Researcher: The surface this nanobody covers on Thermotoga maritima glucokinase runs from an exposed strand across neighbouring loops and helices.

The target sequence is MPKLKLIGVDLGGTTFSVGLVSEDGKILKKVTRDTLVENGKEDVIRRIAETILEVSDGEEAPYVGIGSPGSIDRENGIVRFSPNFPDWHNVPLTDELAKRTGKKVFLENDANAFVLGEKWFGAGRGHDHIVALTLGTGIGGGVVTHGYLLTGRDGIGAELGHVVVEPNGPMCNCGTRGCLEAVASATAIRRFLREGYKKYHSSLVYKLAGSPEKADAKHLFDAARQGDRFALMIRDRVVDALARAVAGYIHIFNPEIVIIGGGISRAGEILFGPLREKVVDYIMPSFVGTYEVVASPLVEDAGILGAASIIKERIGG

The starting binder is EVQLVESGGGLVQPGGSLRLSCAASGFTFSEYAMYWVRQAPGKGLEWVSEISGSGGDTKYPDSVKGRFTISRDNAKNTLYLQMNSLRPEDTAVYYCAADYSWGKYGSEYDVRGQGTLVTVSS

Modelled complex:
């Protein structure tokens, strides 16, 4: 019998969602609201608290896990800074939510919450050495080693999306050049498709999208499945970048499993087949056969489940 | 242009039934998981049901499991929600939705319609 229900808060700049989750990872209720950052932090915090109480009404759910973008102080439950919340400076989020809900609240960075969600509810179950990437607008990452989340000295470790994979490659929004995020993210793919239009305007990608402005990762991989040469060229660049990064993570962390989620992971085997093959080209022979590379099974549920898993990590492991 | 248009709402007695429809256009419907979500006055968007692109997988929260059935007709680009044993707490505006963008989690349900009102009252 489940004895404890978990509350997960997936905080984003546009929307936030609150979910009631069983101990085995089943979402029992989920409510989504607009974040409305422009109304100020007090309004955002109030609406999160109200939604927590709404979702948990009549339930035994004394704990809340919250995944937040940006730099966080997990020990004190503070959001130091986030680009998604320009007016937020050292916001004591867990304390403010605890006051309003009467619940114990735990905070983690959203990318770290993702790997915890995989550890507790996803493909990482039963593994003590996990590398996870989320491939979306940007690339987030997280690492579990010896069963524990890797956070680094200042709590900002495991920025896996910012390893350099293409010397002299594209400018990254972080201010450097050639980061994995600058090559393999949805944003990067959209940029390559817009830049490629002058030379490759007859590509199926643009027919599927209807215009170069609308072309995105979905159109890329649909065209690649149909053998479009331009789509396959971009797919191969993305695969090579991912393989170089993953090979680095394998060498550094010796993981049992590398889990890839986010919107781009919906591409399936047109992405994962070549990726698994290419990783072998970049690793030392002693690592062959020591890891798996898999798509995240959590899909749309990853945000809520990641947030809920913070509770399991902090309380009893 | 991506569009979702809901219909089939109305006033019904407790214990009654309604069938909601959602007409989809502007995208390859069968490639997307589809959702029903609902919003009561003063409340957020509550997740009600999910169906895979093929129609082979469905999910429901406990509050509606056994009473509501999501289905789709990919030949007609139409999503359905059969609602049975309706209760006053089911009163809400019902929206069909999709995760059209492969973006971050915080922008889920980035495509949804204008909604259809369901009122359950004696």
């Amino acid at each position: 019998m489940p004895k404890l229900k978990l509350i997960g808060v997936d905080l984003g700049g546009t929307t936030f969602s609150v979910g009631l989750v069983s101990e085995d990872g089943k979402i029992l209720k989920k409510v989504t609201r607009d974040t409305l950052v422009e109304n100020g932090k007090e309004d955002v915090i109030r609406r999160i608290a109200e939604t927590i109480l709404e979702v948990s009404d009549g339930e035994e759910a004394p704990y809340v896990g919250i995944g937040s973008p940006g730099s966080i102080d997990r020990e004190n439950g503070i959001v130091r800074f986030s680009p998604n919340f320009p007016d937020w400076h050292n916001v004591p989020l867990t304390d403010e939510l605890a006051k309003r809900t009467g619940k114990k609240v735990f905070l983690e960075n959203d990318a770290n919450a993702f790997v915890l969600g995989e550890k507790w509810f996803g493909a990482g179950r039963g593994h003590d050495h996990i590398v996870a990437l989320t491939l979306g607008t940007g690339i987030g990452g997280g690492v579990v080693t010896h069963g524990y989340l890797l956070t680094g000295r200042d709590g900002i470790g495991a920025e896996l999306g910012h390893v350099v994979v293409e010397p002299n490659g594209p400018m990254c929004n972080c201010g450097t050049r050639g980061c994995l995020e600058a090559v393999a993210s949805a944003t990067a793919i959209r940029r390559f498709l817009r830049e490629g239009y002058k030379k490759y305007h007859s590509s199926l990608v643009y027919k599927l999208a209807g215009s170069p402005e609308k072309a995105d990762a979905k159109h890329l991989f649909d065209a690649a499945r149909q053998g479009d040469r331009f789509a396959l060229m971009i797919r191969d660049r993305v695969v090579d970048a991912l393989a170089r990064a993953v090979a680095g993570y394998i060498h550094i962390f010796n993981p049992e499993i590398v889990i890839i989620g986010g919107g781009i992971s919906r591409a399936g085997e047109i992405l994962f087949g070549p990726l698994r093959e290419k990783v072998v080209d970049y690793i030392m022979p002693s690592f062959v056969g020591t890891y798996e590379v898999v798509a995240s099974p959590l899909v749309e549920d990853a945000g809520i489940l990641g947030a809920a898993s913070i509770i399991k990590e902090r309380i009893g492991g | 242009e991506v569009q979702l248009v809901e219909s089939g709402g109305g006033l019904v007695q407790p214990g009654g039934s309604l069938r909601l429809s959602c007409a989809a256009s502007g995208f390859t419907f069968s490639e997307y998981a589809m959702y029903w979500v609902r919003q009561a006055p003063g409340k957020g968007l509550e997740w009600v049901s999910e169906i895979s692109g093929s129609g082979g997988d469905t999910k429901y929260p406990d509050s509606v499991k056994g009473r509501f059935t999501i289905s789709r007709d990919n030949a007609k680009n139409t999503l359905y929600l059969q609602m049975n044993s309706l209760r006053p707490e089911d009163t809400a505006v019902y929206y069909c939705a999709a995760d059209y963008s492969w973006g971050k989690y915080g922008s889920e349900y980035d495509v949804r319609g204008q909604g259809t009102l369901v009122t359950v009252s004696s």

What holds them together?

Modeller: Every structure and binding verdict here comes from computation, not measurement. Numbering is sequential, without an antibody scheme. The binder's framework residues Leu45 and Trp47 make backbone hydrogen bonds with target Thr32 and Lys30. In CDR3, Trp102 nestles among target Ala217, Lys218, Phe221, Gly263, Ile264, Arg266 and Ala267. Each step changes the best binder so far, the parent.

Researcher: Is binding preserved, improved, or reduced following A98R and K104E in CDR3?

Modeller: Greatly reduced, in the prediction. Binder Ala98 has no steady partner and Lys104 only grazes target Thr137. The variant cannot be placed reliably, so contacts don't explain the loss. The parent stays.

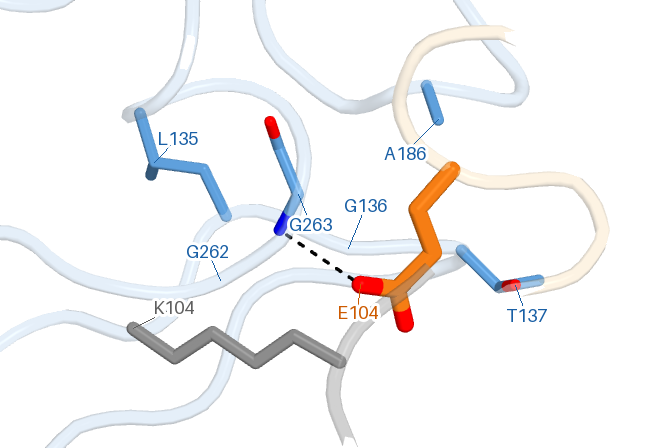
K104E near target Thr137 and Gly263, with the old binder overlaid on the new pose, the old side chain gray, the new orange and target residues blue. The close-ups each come from a single predicted structure, whose polar contacts are dashed; the text counts only contacts that most of the models share.

Researcher: Does binding survive W102Y, K104D and Y105W intact?

Modeller: Yes, predicted binding is about the same, so the parent stays. The binder's smaller Tyr102 keeps the tryptophan's partners except Ala267. Asp104 hydrogen-bonds to target Thr137's backbone, and Trp105 adds packing against target Phe114 and Thr134, without net benefit.

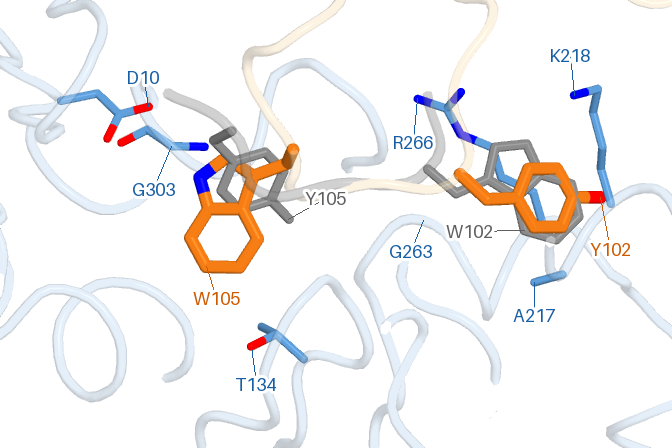
W102Y and Y105W with target Thr134, Lys218, Arg266 and Gly303.

Researcher: Is binding better after E50R in CDR2, or not?

Modeller: Not. It's predicted to be far worse, and is dropped. Binder Glu50 sits near the target's acidic Glu300 and Asp301, so arginine looks complementary. Yet no dependable pose emerges, leaving the loss unexplained.

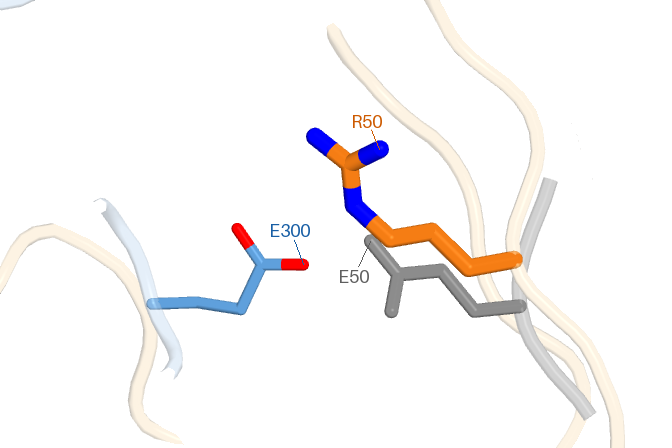
E50R with target Glu300.

Researcher: Do A33D, W102Y and Y105W do anything to binding at all?

Modeller: They probably weaken predicted binding, so none is kept. In CDR1, Ala33 has no steady contact, whereas Asp33 approaches target Glu300 and may repel it. Binder Tyr102 gains a backbone bond with target Gly263 but loses Arg266 and Ala267. Position 105 trades target Ala302 and Gly303 for Asp110.

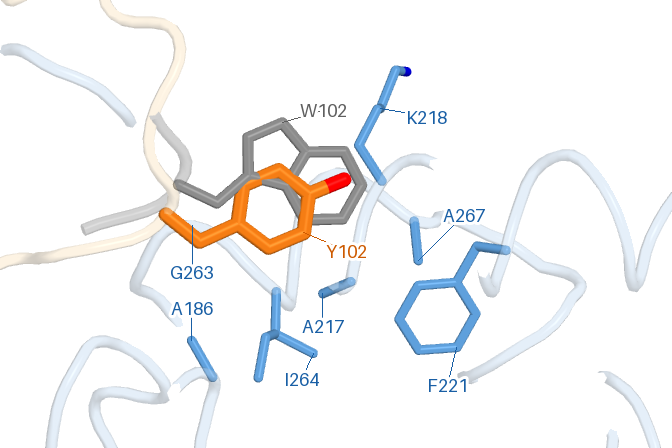
W102Y among target Ala217, Lys218, Phe221 and Gly263.

Researcher: Would you expect A98R and D99E in CDR3 to loosen the binder's hold?

Modeller: No, the modelled hold is essentially unchanged, and the parent stays. Binder position 98 remains uninvolved. The longer Glu99 forms a salt bridge with target Arg266 but, like aspartate, lies near Glu300. Meanwhile, binder Trp102 gains target Ala186 and loses Lys218, Arg266 and Ala267, perhaps offsetting the bridge.

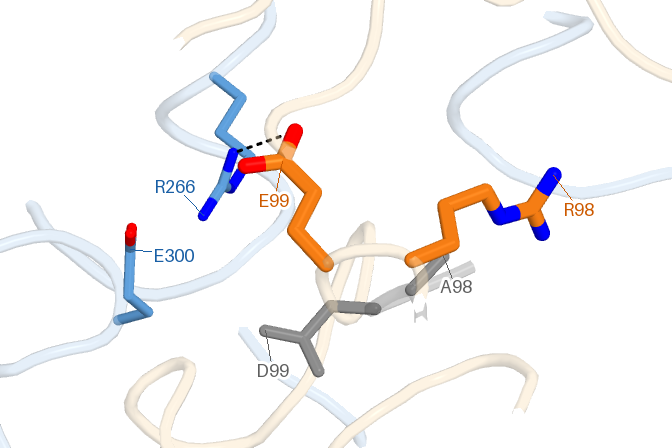
D99E and A98R with target Arg266 and Glu300.

Researcher: Is binding preserved, improved, or reduced following Y105N?

Modeller: Improved, by prediction, making this the parent. Binder Tyr105 rests against target Ala302 and Gly303, while the small, polar asparagine has no lasting contact. Lost packing doesn't explain a gain, though removing the ring may let CDR3 settle more comfortably.

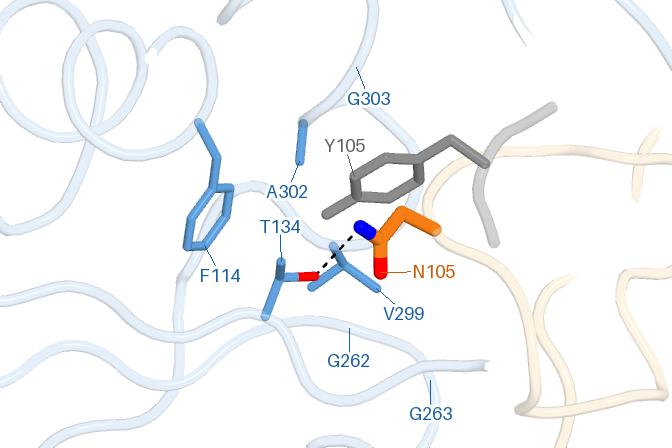
Y105N with target Phe114, Ala302 and Gly303.

Researcher: Does binding survive E50R with D99E intact?

Modeller: No, it is predicted to weaken, and both are dropped. Replacing acids near target Glu300, Arg50 pairs with that glutamate and Glu99 with target Arg266. However, binder Trp102 loses target Phe221 and Gly263, and binder Tyr100 loses its hydrogen bond to target His219. Those losses may outweigh the salt bridges.

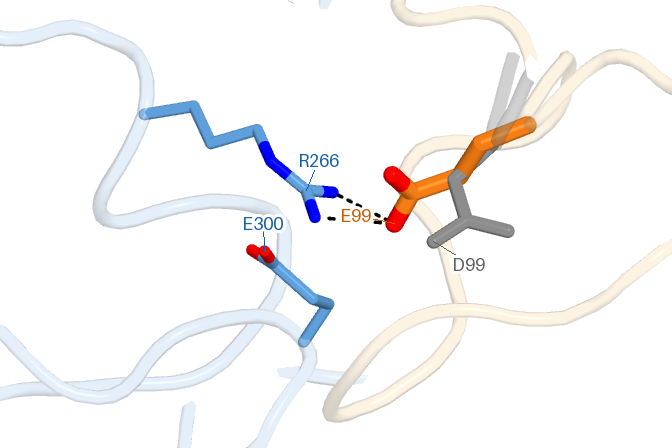
D99E with target Arg266 and Glu300.

Researcher: Is binding better after D99E alone, or not?

Modeller: Not better; computed binding is about level, so Asp99 stays. Glu99 escapes target Glu300 and bridges to Arg266, but binder Glu31 loses its salt bridge with target Lys218. This suggests the previous setback depends on adding Arg50.

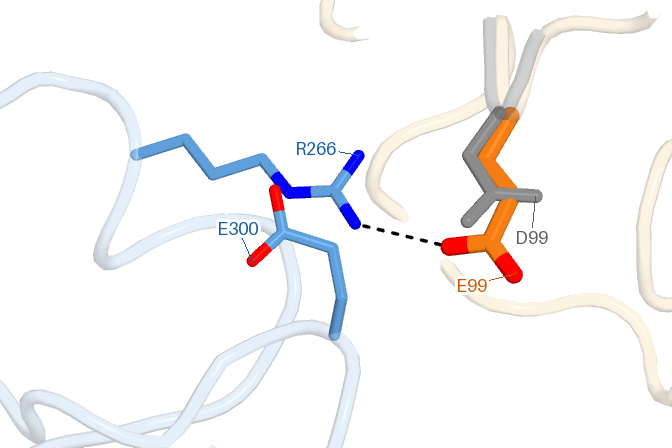
D99E beside target Arg266 and Glu300.

Researcher: Do W102Y, N105W and S107D in CDR3 affect binding at all?

Modeller: Yes, they sharply weaken predicted binding and are discarded. Binder Asn105 and Ser107 have no steady partners, while Trp102 packs extensively. Shrinking that ring while adding bulk and charge nearby may unsettle the loop, but the pose is too uncertain to tell.

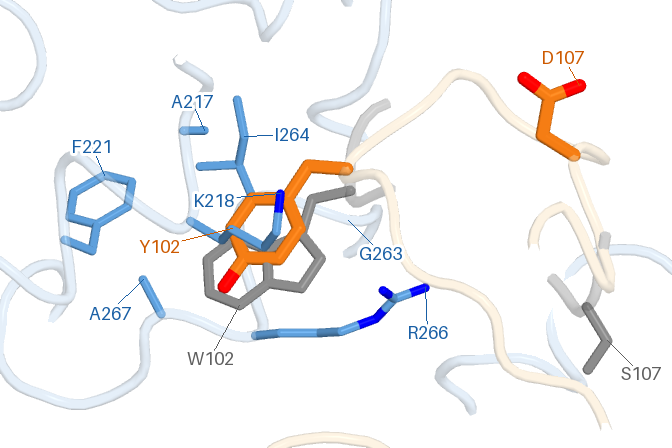
W102Y and S107D with target Lys218, Phe221 and Arg266.

Researcher: Would you expect G103T in CDR3 to loosen the hold?

Modeller: No, it tightens the modelled hold and joins Asn105 in the parent. Like glycine, Thr103 hydrogen-bonds through its backbone to target Thr137, although the backbone-to-backbone bond goes. It also lies against target Ala186 and Arg190, plausibly helping by filling space glycine leaves empty.

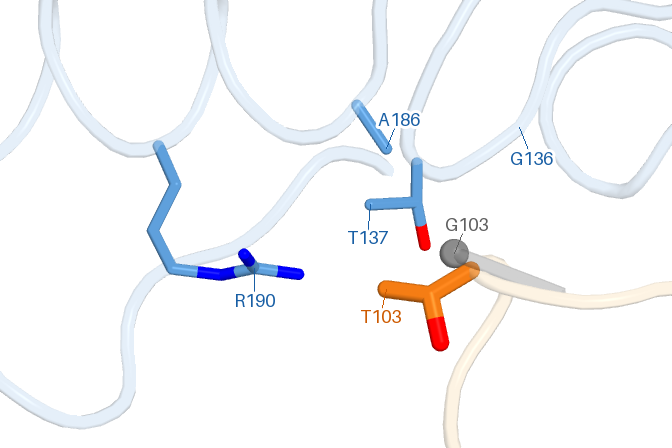
G103T with target Thr137, Ala186 and Arg190.

Researcher: On this parent, is binding preserved, improved, or reduced following E50R?

Modeller: Greatly reduced, the prediction says, so the parent stays. Binder Glu50 still neighbours target Glu300, yet reversing its charge alone again gives no trustworthy pose to interpret.

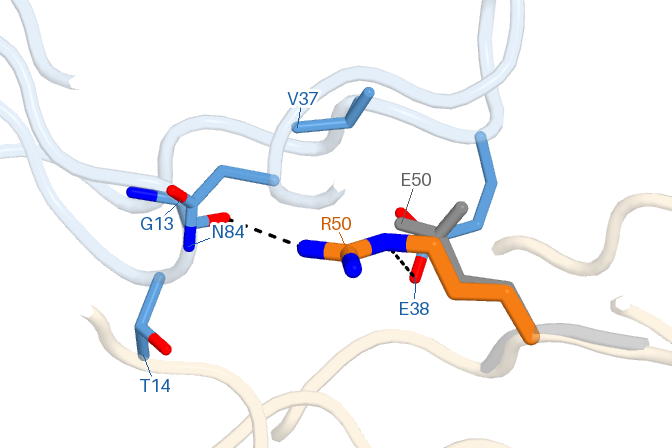
E50R, with the old binder overlaid on the new pose, near target Thr14, Glu38 and Asn84.

Researcher: Does binding survive T103G, K104R and N105W intact?

Modeller: No, predicted binding weakens, and none is kept. Previously unengaged binder positions find partners: Arg104 forms salt bridges with target Asp10 and Asp110, and Trp105 packs against target residues including Phe114 and Ala302. Gly103 bonds to target Gly263 but gives up threonine's contacts. That loss, or the cost of burying charged groups, might be responsible.

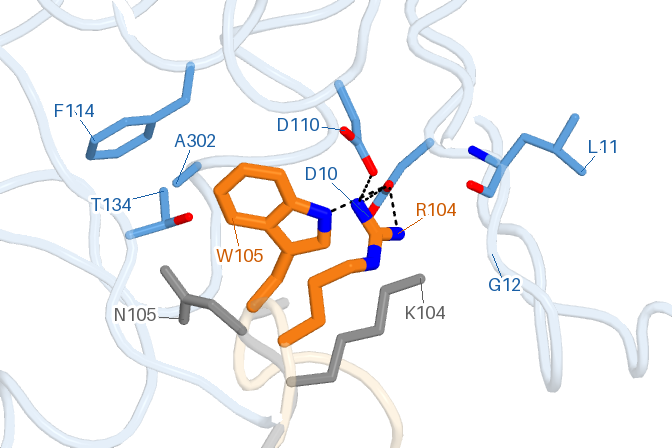
N105W and K104R with target Asp10, Asp110 and Phe114.

Researcher: Is binding better after E50D and S101Q, or not?

Modeller: Not. It's computed to be worse, so the parent stays. The binder's shorter Asp50 withdraws from target Glu300, and Gln101, replacing an unengaged CDR3 serine, merely brushes target Asp216. These contacts offer no clear explanation.

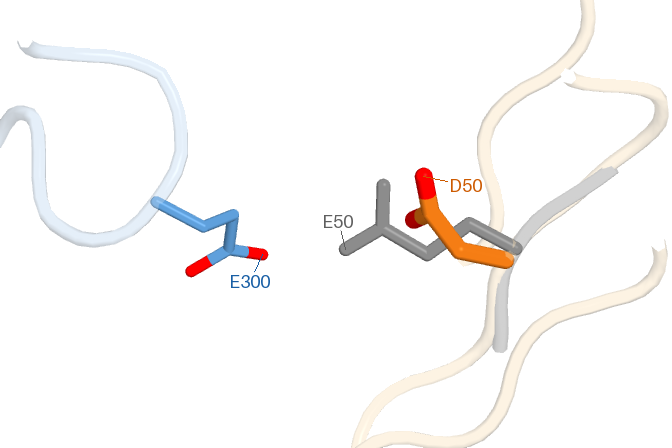
E50D with target Glu300.

Researcher: Do E50R, T103G and K104D do anything to binding at all?

Modeller: Yes, they strengthen predicted binding, and all are kept. Binder Arg50 replaces repulsion from target Glu300 with packing and a salt bridge, while binder Asp99 pairs with target Arg266. Gly103 surrenders threonine's packing but regains the backbone-to-backbone bond with target Thr137, which binder Asp104 just skims in place of the unengaged lysine. Every unsuccessful Arg50 variant carries Lys104, so charge balance may matter, although no step isolates K104D.

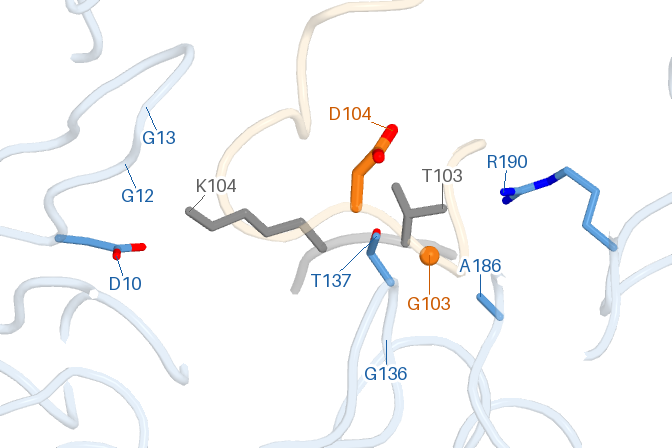
T103G and K104D with target Thr137, Ala186 and Arg190.

Researcher: Which design is best overall?

Modeller: That one, carrying E50R, K104D and Y105N. It is predicted to bind far better than the start, with a confidently modelled interface.

Its sequence is EVQLVESGGGLVQPGGSLRLSCAASGFTFSEYAMYWVRQAPGKGLEWVSRISGSGGDTKYPDSVKGRFTISRDNAKNTLYLQMNSLRPEDTAVYYCAADYSWGDNGSEYDVRGQGTLVTVSS

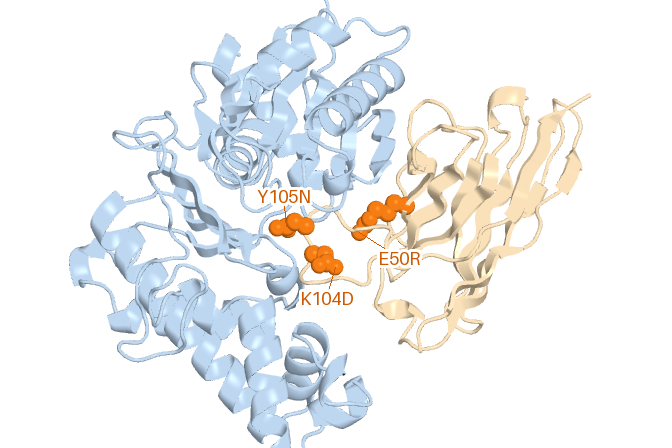
The whole final complex, target pale blue and binder pale orange, with side chains changed from the start as orange spheres.

Researcher: What does this target want from a binder?

Modeller: The predictions favor a large aromatic at binder position 102 against target Phe221 and its neighbours, and backbone pairing from framework Leu45 and Trp47 along the target strand. Position 103 should reach target Thr137, with glycine or threonine depending on context, and 105 does better with small, polar asparagine than tyrosine. Around these, binder Glu31, Arg50, Lys59, Asp99 and Glu108 complement target Lys218, Glu300, Asp301, Arg266 and Lys30, respectively.

They favor Arg50 only alongside Gly103 and Asp104. Avoid introducing it alone, and be wary of an acid at 33, tryptophan at 105, or salt bridges gained at the expense of Trp102's packing.